# Nanobody mutations against flagellar FliJ

The target is the flagellar FliJ protein from Gammaproteobacteria.

Target sequence: MSPFITDIFAAQQACLDAMRSGDVERTHTAWQRYDERIRRMPLADLLPADLRRVLVGHRALEEAASAARDKLAEQRQTMTRQQDADRAYRSSQAGTVQR

Starting nanobody, numbered sequentially along the chain: QVQLVESGGGLVQAGDSLRLSCAASGRTFSDYSYGWFRQALGKEREFVAVIFYPMENGYYTDSVKGRFTISRDNAKNTVYLQMNSLKPEDTAVYYCARLIRRRLGDYDRAGAYDYWGQGTQVTVSS

Backbone model:
Amino acid sequence: MSPFITDIFAAQQACLDAMRSGDVERTHTAWQRYDERIRRMPLADLLPADLRRVLVGHRALEEAASAARDKLAEQRQTMTRQQDADRAYRSSQAGTVQR
Amino acid sequence: QVQLVESGGGLVQAGDSLRLSCAASGRTFSDYSYGWFRQALGKEREFVAVIFYPMENGYYTDSVKGRFTISRDNAKNTVYLQMNSLKPEDTAVYYCARLIRRRLGDYDRAGAYDYWGQGTQVTVSS
Repeated sequence: MSPFITDIFAAQQACLDAMRSGDVERTHTAWQRYDERIRRMPLADLLPADLRRVLVGHRALEEAASAARDKLAEQRQTMTRQQDADRAYRSSQAGTVQR
Repeated sequence: QVQLVESGGGLVQAGDSLRLSCAASGRTFSDYSYGWFRQALGKEREFVAVIFYPMENGYYTDSVKGRFTISRDNAKNTVYLQMNSLKPEDTAVYYCARLIRRRLGDYDRAGAYDYWGQGTQVTVSS
């Protein structure tokens, strides 16, 4: 097995682990390292089966990253609605107390 | 949604070089993988080369390795196929196509591509 294949699989796993941890800095570092490796990966000596394994892993990372972004967008939307509801409640309570 | 337009085909002699271009319209050009296929008269469309997002290096069918180079320029939304040391057996209509994201492993199959250019003729005389 090519040493580039082993390094790529390790970098892919590091990205998955970092995303699961929720650690933003660790995730950024893992993606930066992976991006450097995958962009320059030599393909000429790769057997088709090894290339397909790399591509499957890459797709899994893209799917996980997309799902993580969607989850964060949902969390922000929920927090915004909660903040708006809290503000409205406090305003209603303030008016009631002043009566 | 996406249009692909090939250019750069023509008539050349064996041993000559030719550069094909594939201009893509639409937003997310840099987020997709692209391939070149060719179809000789009386034959099925066959895989030539692919460039995967975000990879810088292409992958090739055996008969063109060392002679053809696929590349892209994200600023121009364009994919290129540099064809060197052309042979009569390279004579075909060349097609540019966009690889479906979930079909990366099927890069050598035409059915994995959702948008196709009109094709450009390359003819190599002996």

Every structure and binding outcome here comes from prediction, not measurement.

## 1. Mutant E56L

Problem: Characterise the effect of the binder's CDR2 mutation E56L on binding to the target.

Solution: Unfavourable: predicted binding suffers relative to the parent, meaning the best design so far, here the starting nanobody. E56 rests against target R39 and shares a backbone-to-backbone hydrogen bond with it. Leucine keeps both contacts, so they do not explain the decline. Glutamate's negative charge may suit the neighbouring target arginines, R39 and R40. The parent keeps E56.

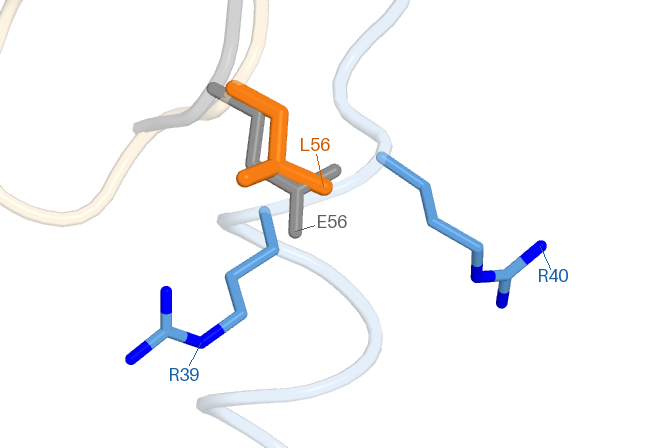
E56L beside target R39 and R40, with the old side chain in gray, the new one in orange and target residues in blue. Each close-up shows one of several predicted models, with close polar atoms joined by dashes; the discussion ignores those that don't recur across predictions.

## 2. Mutant E56H

Problem: Determine whether E56H retains, exceeds or falls short of the parent's binding.

Solution: It falls far short in the prediction. The mutant has no reliable placement on the target, so the contacts with target R39 cannot be followed. Like leucine, histidine gives up the negative charge, and its ring may also fit less easily against the arginine. E56 stays.

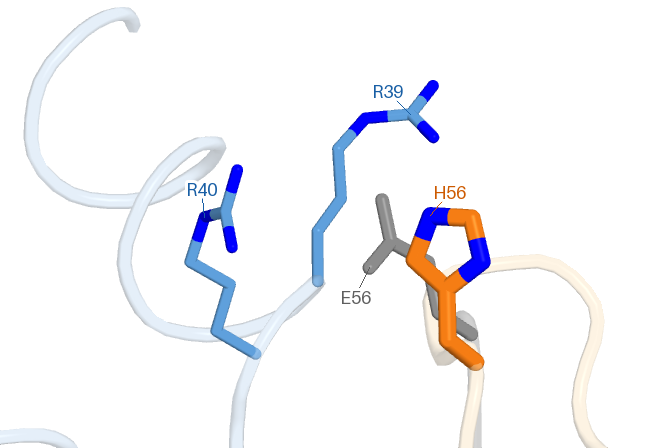
E56H near target R39 and R40.

## 3. Mutant Y59F

Problem: Would the binder bind better or worse after Y59F in CDR2?

Solution: Much worse, according to the model. Y59 lies against target L43 and L51 and hydrogen-bonds to the backbone of target L46. With phenylalanine, the binding arrangement becomes uncertain. Only the hydroxyl is removed, which suggests that its bond to the target's loop helps anchor the ring among the leucines. Y59 stays.

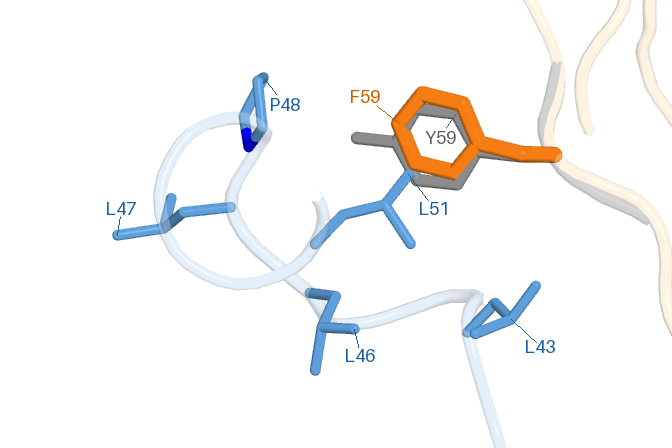
Y59F laid onto the parent's pose, with target L43, L46, L47, P48 and L51.

## 4. Mutant L104G

Problem: Does L104G in CDR3 compromise binding?

Solution: Yes, predicted binding is severely compromised. L104 makes a hydrophobic contact with L55 on a target helix. The mutant adopts a different pose, in which G104 forms a backbone-to-backbone hydrogen bond with target D45. Losing the side chain and loosening the loop may both unsettle the original arrangement, and the new bond does not appear to compensate. L104 is kept.

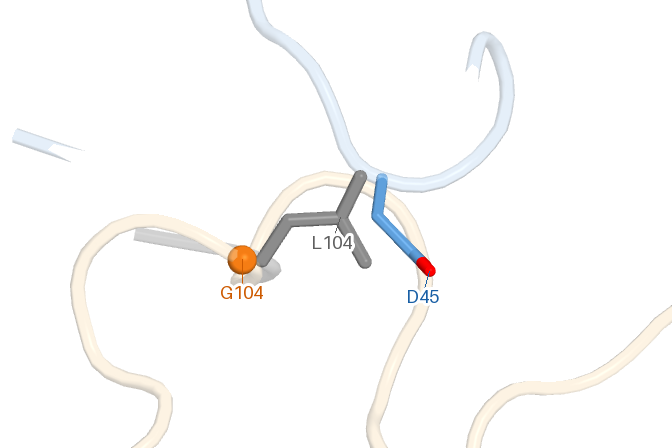
L104G near target D45, with the parent laid onto the mutant's pose.

## 5. Mutant R102L

Problem: Evaluate R102L in CDR3: better binder, worse binder or equivalent?

Solution: A far worse binder, as computed. R102 lies against target R59, whereas leucine only grazes it and the pose shifts. Despite their like charges, arginines can stack through their flat ends or long stems, and the shorter leucine may lack the reach to replace this contact. R102 is kept.

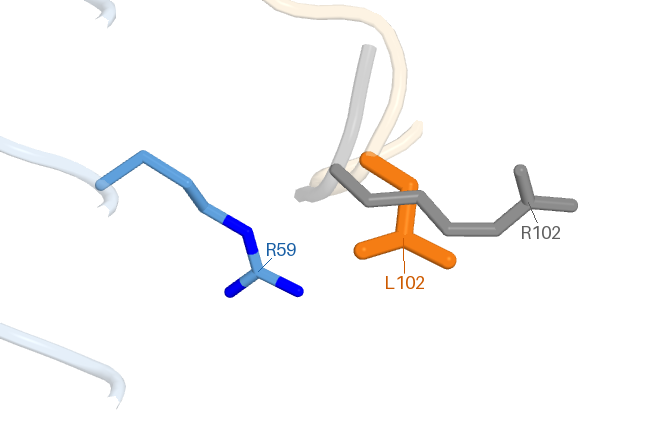
R102L beside target R59.

## 6. Mutant N57S, R102N

Problem: Will N57S in CDR2 together with R102N in CDR3 let the binder engage the target more strongly?

Solution: No, it is expected to engage much less strongly. In the parent, N57 hydrogen-bonds to the backbone of target M41 and touches target L43, while R102 meets target R59. The mutant yields no dependable complex. Both replacements are polar but shorter and may fail to reach these partners, though their effects cannot be separated. Neither is carried forward.

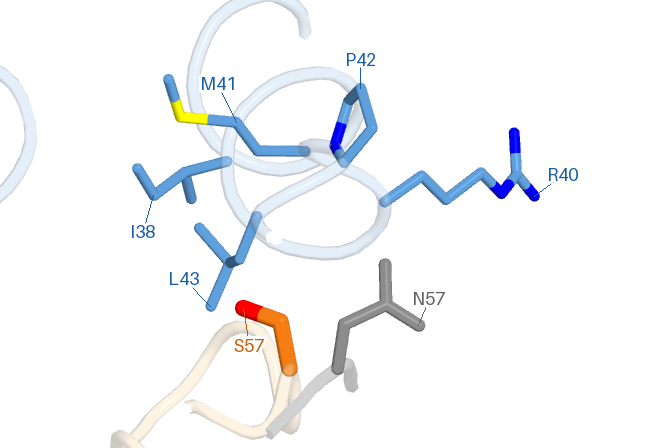
N57S laid onto the parent's pose, with target I38, R40, M41, P42 and L43.

## 7. Mutant G105V

Problem: Characterise the effect of G105V in CDR3 on binding.

Solution: Favourable: predicted binding improves. G105 offers just a backbone hydrogen bond to target R52. Valine trades this for packing against L55, V56 and R59 on the target helix, while elsewhere binder P54 loses touch with target H58. The likely benefit is that a compact hydrophobic side chain covers a greasy patch that glycine cannot. This mutant becomes the parent.

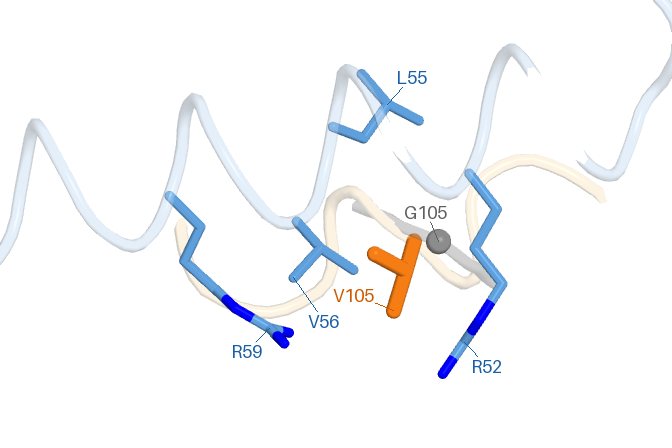
G105V with target R52, L55, V56 and R59.

## 8. Mutant E56P

Problem: Determine whether E56P in CDR2 retains, exceeds or falls short of the new parent's binding.

Solution: It is predicted to fall far short, and its position on the target is unresolved. E56 still has its packing and backbone hydrogen bond with target R39 in this parent. Proline removes the charge, lacks a backbone NH and restricts the loop's shape, any of which could disturb that pairing. E56 stays.

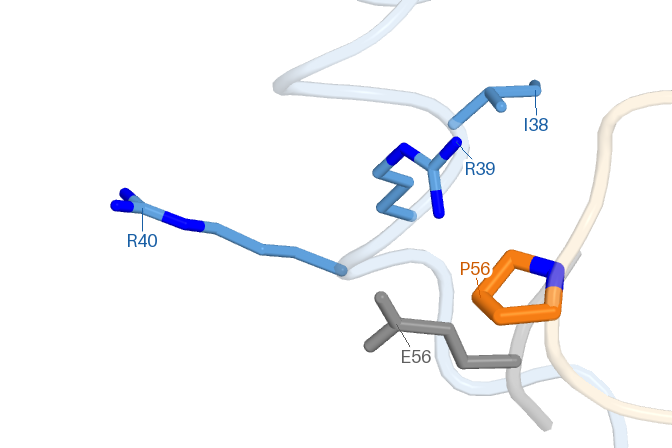
E56P near target I38, R39 and R40.

## 9. Mutant N57G, L104T

Problem: Would the binder bind better or worse after N57G in CDR2 and L104T in CDR3?

Solution: Far worse, the prediction suggests, with no trustworthy docking. The parent's N57 hydrogen-bonds to the backbones of target R40 and M41, while L104 now only brushes target L55 and H58. Glycine removes the amide that can make such bonds, and threonine is smaller and more polar than leucine. Either or both could be responsible, and the parent is unchanged.

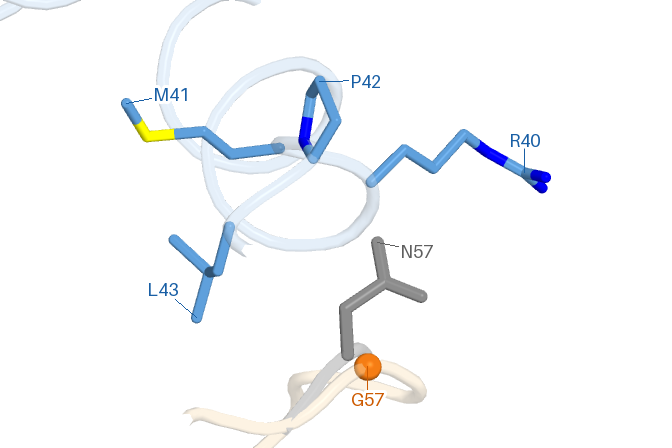
N57G laid onto the parent's pose, with target R40, M41, P42 and L43.

## 10. Mutant Y107F

Problem: Does Y107F in CDR3 compromise binding?

Solution: No, predicted binding is essentially intact. Phenylalanine keeps the tyrosine's packing on target L51 and L55 and also touches target R52. That arginine gains a hydrogen bond to the backbone of binder V105 and a salt bridge to binder D108, while binder N57 loses its bond to the target R40 backbone. The ring seems to do the work here, with the hydroxyl dispensable, unlike at binder Y59. With no clear gain, Y107 stays.

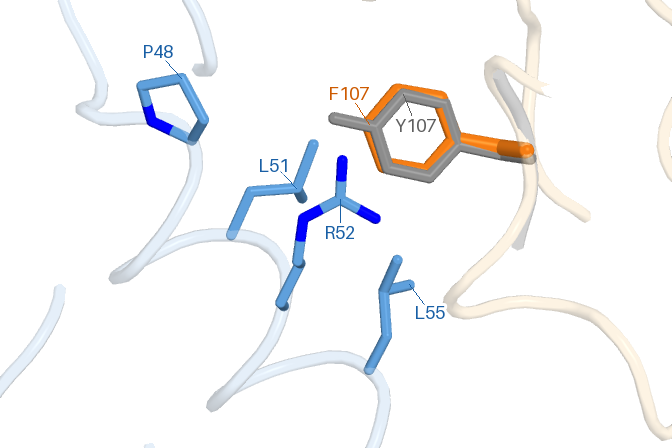
Y107F with target P48, L51, R52 and L55.

## 11. Mutant Y59T

Problem: Evaluate Y59T in CDR2: better binder, worse binder or equivalent?

Solution: A much worse binder by prediction, with no well-defined pose. In this parent, Y59 nestles among target L43, L46 and L51 and hydrogen-bonds to the L46 backbone. Threonine has a hydroxyl, but probably cannot reach that backbone or cover the leucines. Taken with Y59F, this suggests that the site needs a hydroxyl held at the end of a ring. Y59 stays.

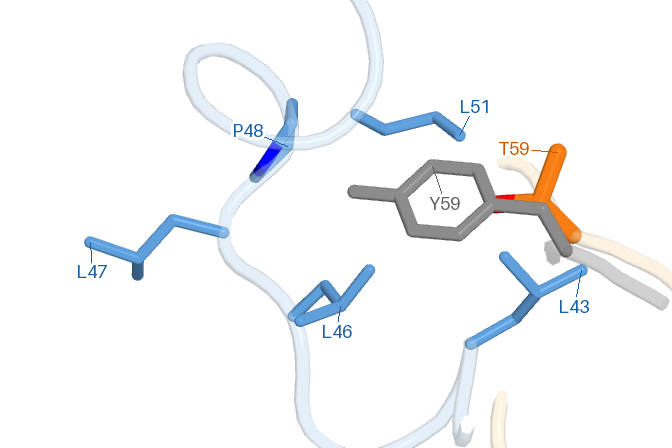
Y59T near target L43, L46, L47, P48 and L51.

## 12. Mutant G58R

Problem: Will G58R in CDR2 let the binder engage the target more strongly?

Solution: No, the modelled binding is far weaker, and the mutant cannot be placed with confidence. G58 makes only glancing contact with target L43, so lost contacts explain little. Arginine might crowd the target's loop, or alter the backbone between binder N57 and Y59, both of which hydrogen-bond to that loop. G58 is kept.

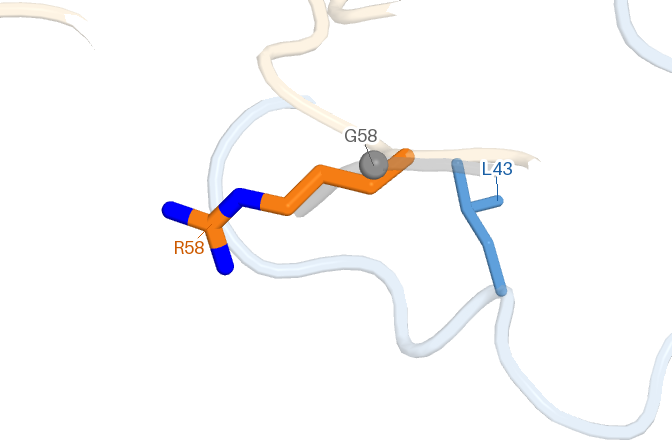
G58R laid onto the parent's pose, beside target L43.

## 13. Mutant P54D, N57F

Problem: Characterise the combined effect of P54D and N57F, both in CDR2.

Solution: Strongly unfavourable: predicted binding suffers, and no convincing complex emerges. P54 sits against target R39 and hydrogen-bonds to it through its own backbone, while N57 bonds to the backbones of target R40 and M41. Aspartate puts a charge where a nonpolar ring was, and phenylalanine's bulky side chain cannot replace the amide's hydrogen bonds. The loss cannot be assigned to either alone, and both are dropped.

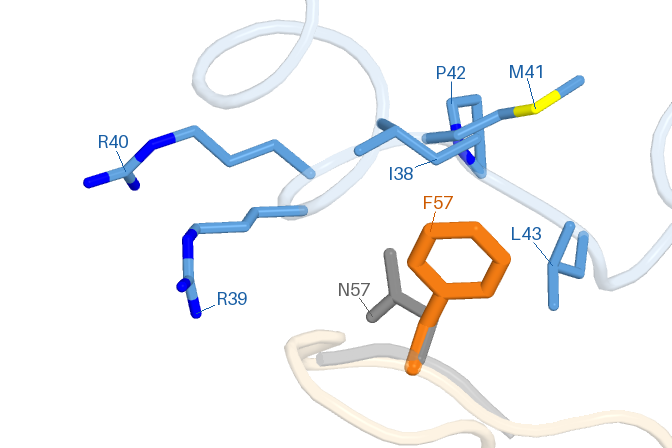
N57F laid onto the parent's pose, with the target stretch from I38 to L43.

## 14. Mutant E56D, R101H

Problem: Determine whether E56D in CDR2 with R101H in CDR3 retains, exceeds or falls short of the parent's binding.

Solution: It falls far short as modelled, leaving the binding geometry in doubt. Aspartate keeps the charge of E56 but has less length to lay against target R39. R101, which forms a salt bridge with target E62 in the starting design, only skims it in this parent, and histidine is shorter and mostly uncharged. Since both change together, this does not show that aspartate alone is harmful. Neither is kept.

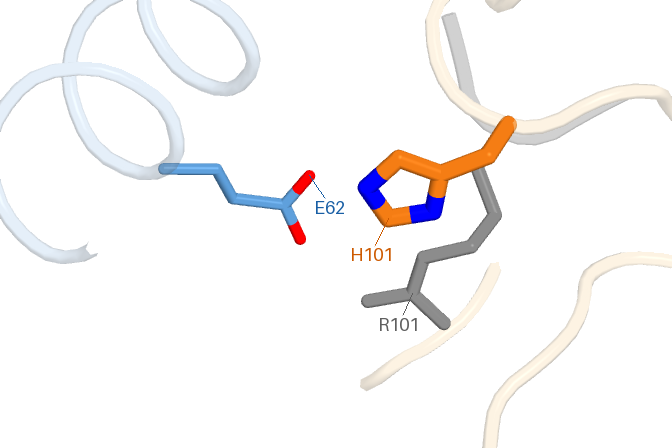
R101H laid onto the parent's pose, near target E62.

## 15. Mutant R103L, D106E

Problem: Would the binder bind better or worse after R103L and D106E in CDR3?

Solution: Better, according to the prediction. Neither position makes steady contact with the target before or after, although binder L104 gains packing on target R59. The effect is presumably indirect, perhaps through the shape of CDR3 or the removal of a positive charge near an arginine-rich target helix. Neither mutation can be credited alone, and both enter the parent.

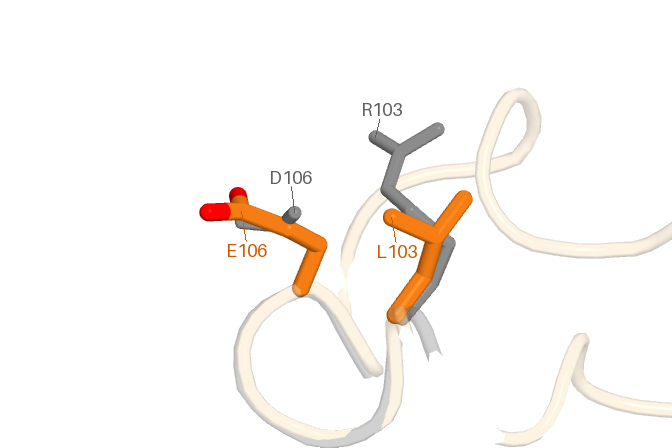
R103L and D106E, with no target residue close enough to be drawn.

## 16. Mutant P54F

Problem: Does P54F in CDR2 compromise binding?

Solution: It doesn't; it strengthens predicted binding. In this parent, P54 contacts target I38 and R39, whereas phenylalanine contacts target I38 and H58. The larger ring plausibly spans the gap between these two helical residues. Nearby, binder Y53 gains hydrogen bonds to target H58 and E62, and binder N57 gains packing on target L43.

There are losses too: binder N57 gives up its bond to the target R40 backbone, and target R59 loses both its hydrogen bond to the backbone of binder R102 and its packing with binder L104. The gain may therefore reflect a wider readjustment as well as the ring itself. F54 is carried forward.

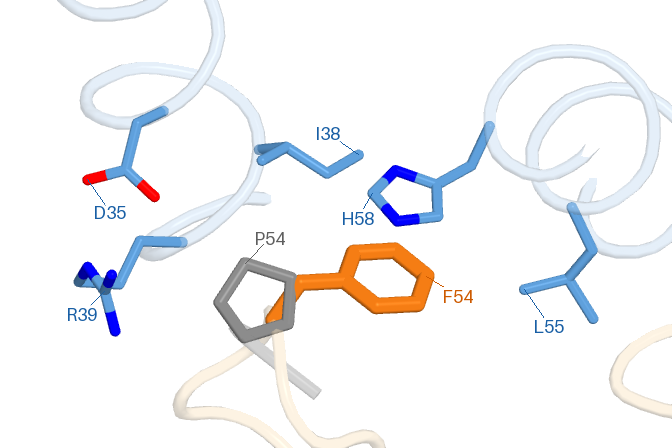
P54F with target D35, I38, R39, L55 and H58.

## 17. Mutant Y53H

Problem: Evaluate Y53H in CDR2: better binder, worse binder or equivalent?

Solution: About equivalent in the prediction. Y53 hydrogen-bonds to target H58 and E62, and histidine keeps only the bond to E62. Either polar ring can apparently serve the glutamate, and the bond to H58 seems to add little. The parent keeps Y53.

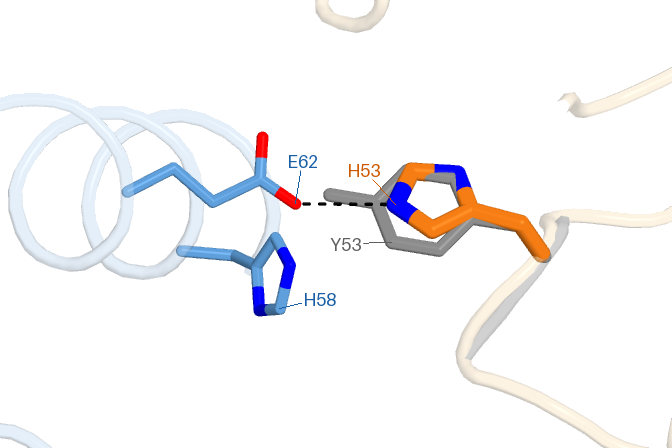
Y53H with target H58 and E62.

## The best design and what the target favours

The best design carries P54F, R103L, G105V and D106E. It is predicted to bind far better than the starting nanobody, with a confidently modelled interface.

Final sequence: QVQLVESGGGLVQAGDSLRLSCAASGRTFSDYSYGWFRQALGKEREFVAVIFYFMENGYYTDSVKGRFTISRDNAKNTVYLQMNSLKPEDTAVYYCARLIRRLLVEYDRAGAYDYWGQGTQVTVSS

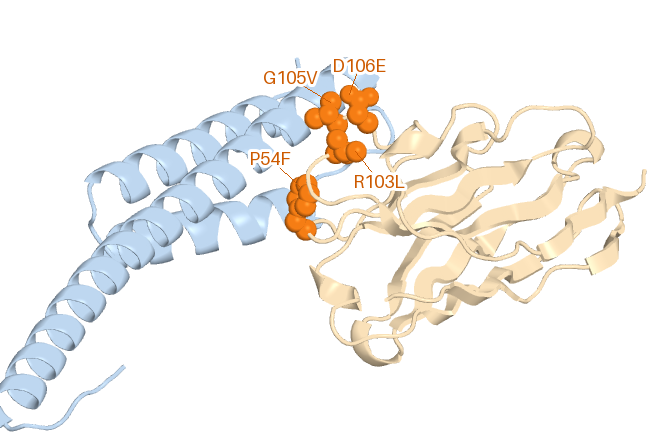
The final complex, with the target in pale blue, the binder in pale orange and side chains that differ from the start as orange spheres.

The predictions favour hydrophobic cover for the target's helices. Binder F52 and Y107 meet target L51 and L55, and phenylalanine serves about as well at 107. Valine is preferred to glycine at binder 105, where it lies on target R52, L55 and V56. Phenylalanine is preferred to proline at binder 54, against target I38 and H58, while binder M55 covers target I38 and L43.

Along target R39 and the loop that follows, the predictions favour the original CDR2 residues: E56 against target R39, N57 bonding to the target M41 backbone, glycine at 58, and Y59 with both ring and hydroxyl at target L46. The evidence for N57 comes only from double mutants. Target E62 pairs with binder R101 and a polar ring at binder 53, either tyrosine or histidine. Away from direct contact, binder L103 and E106 are favoured as a pair.

The binder changes to avoid, as predicted in the parents tested, are leucine, histidine or proline at 56, arginine at 58, phenylalanine or threonine at 59, leucine at 102 and glycine at 104.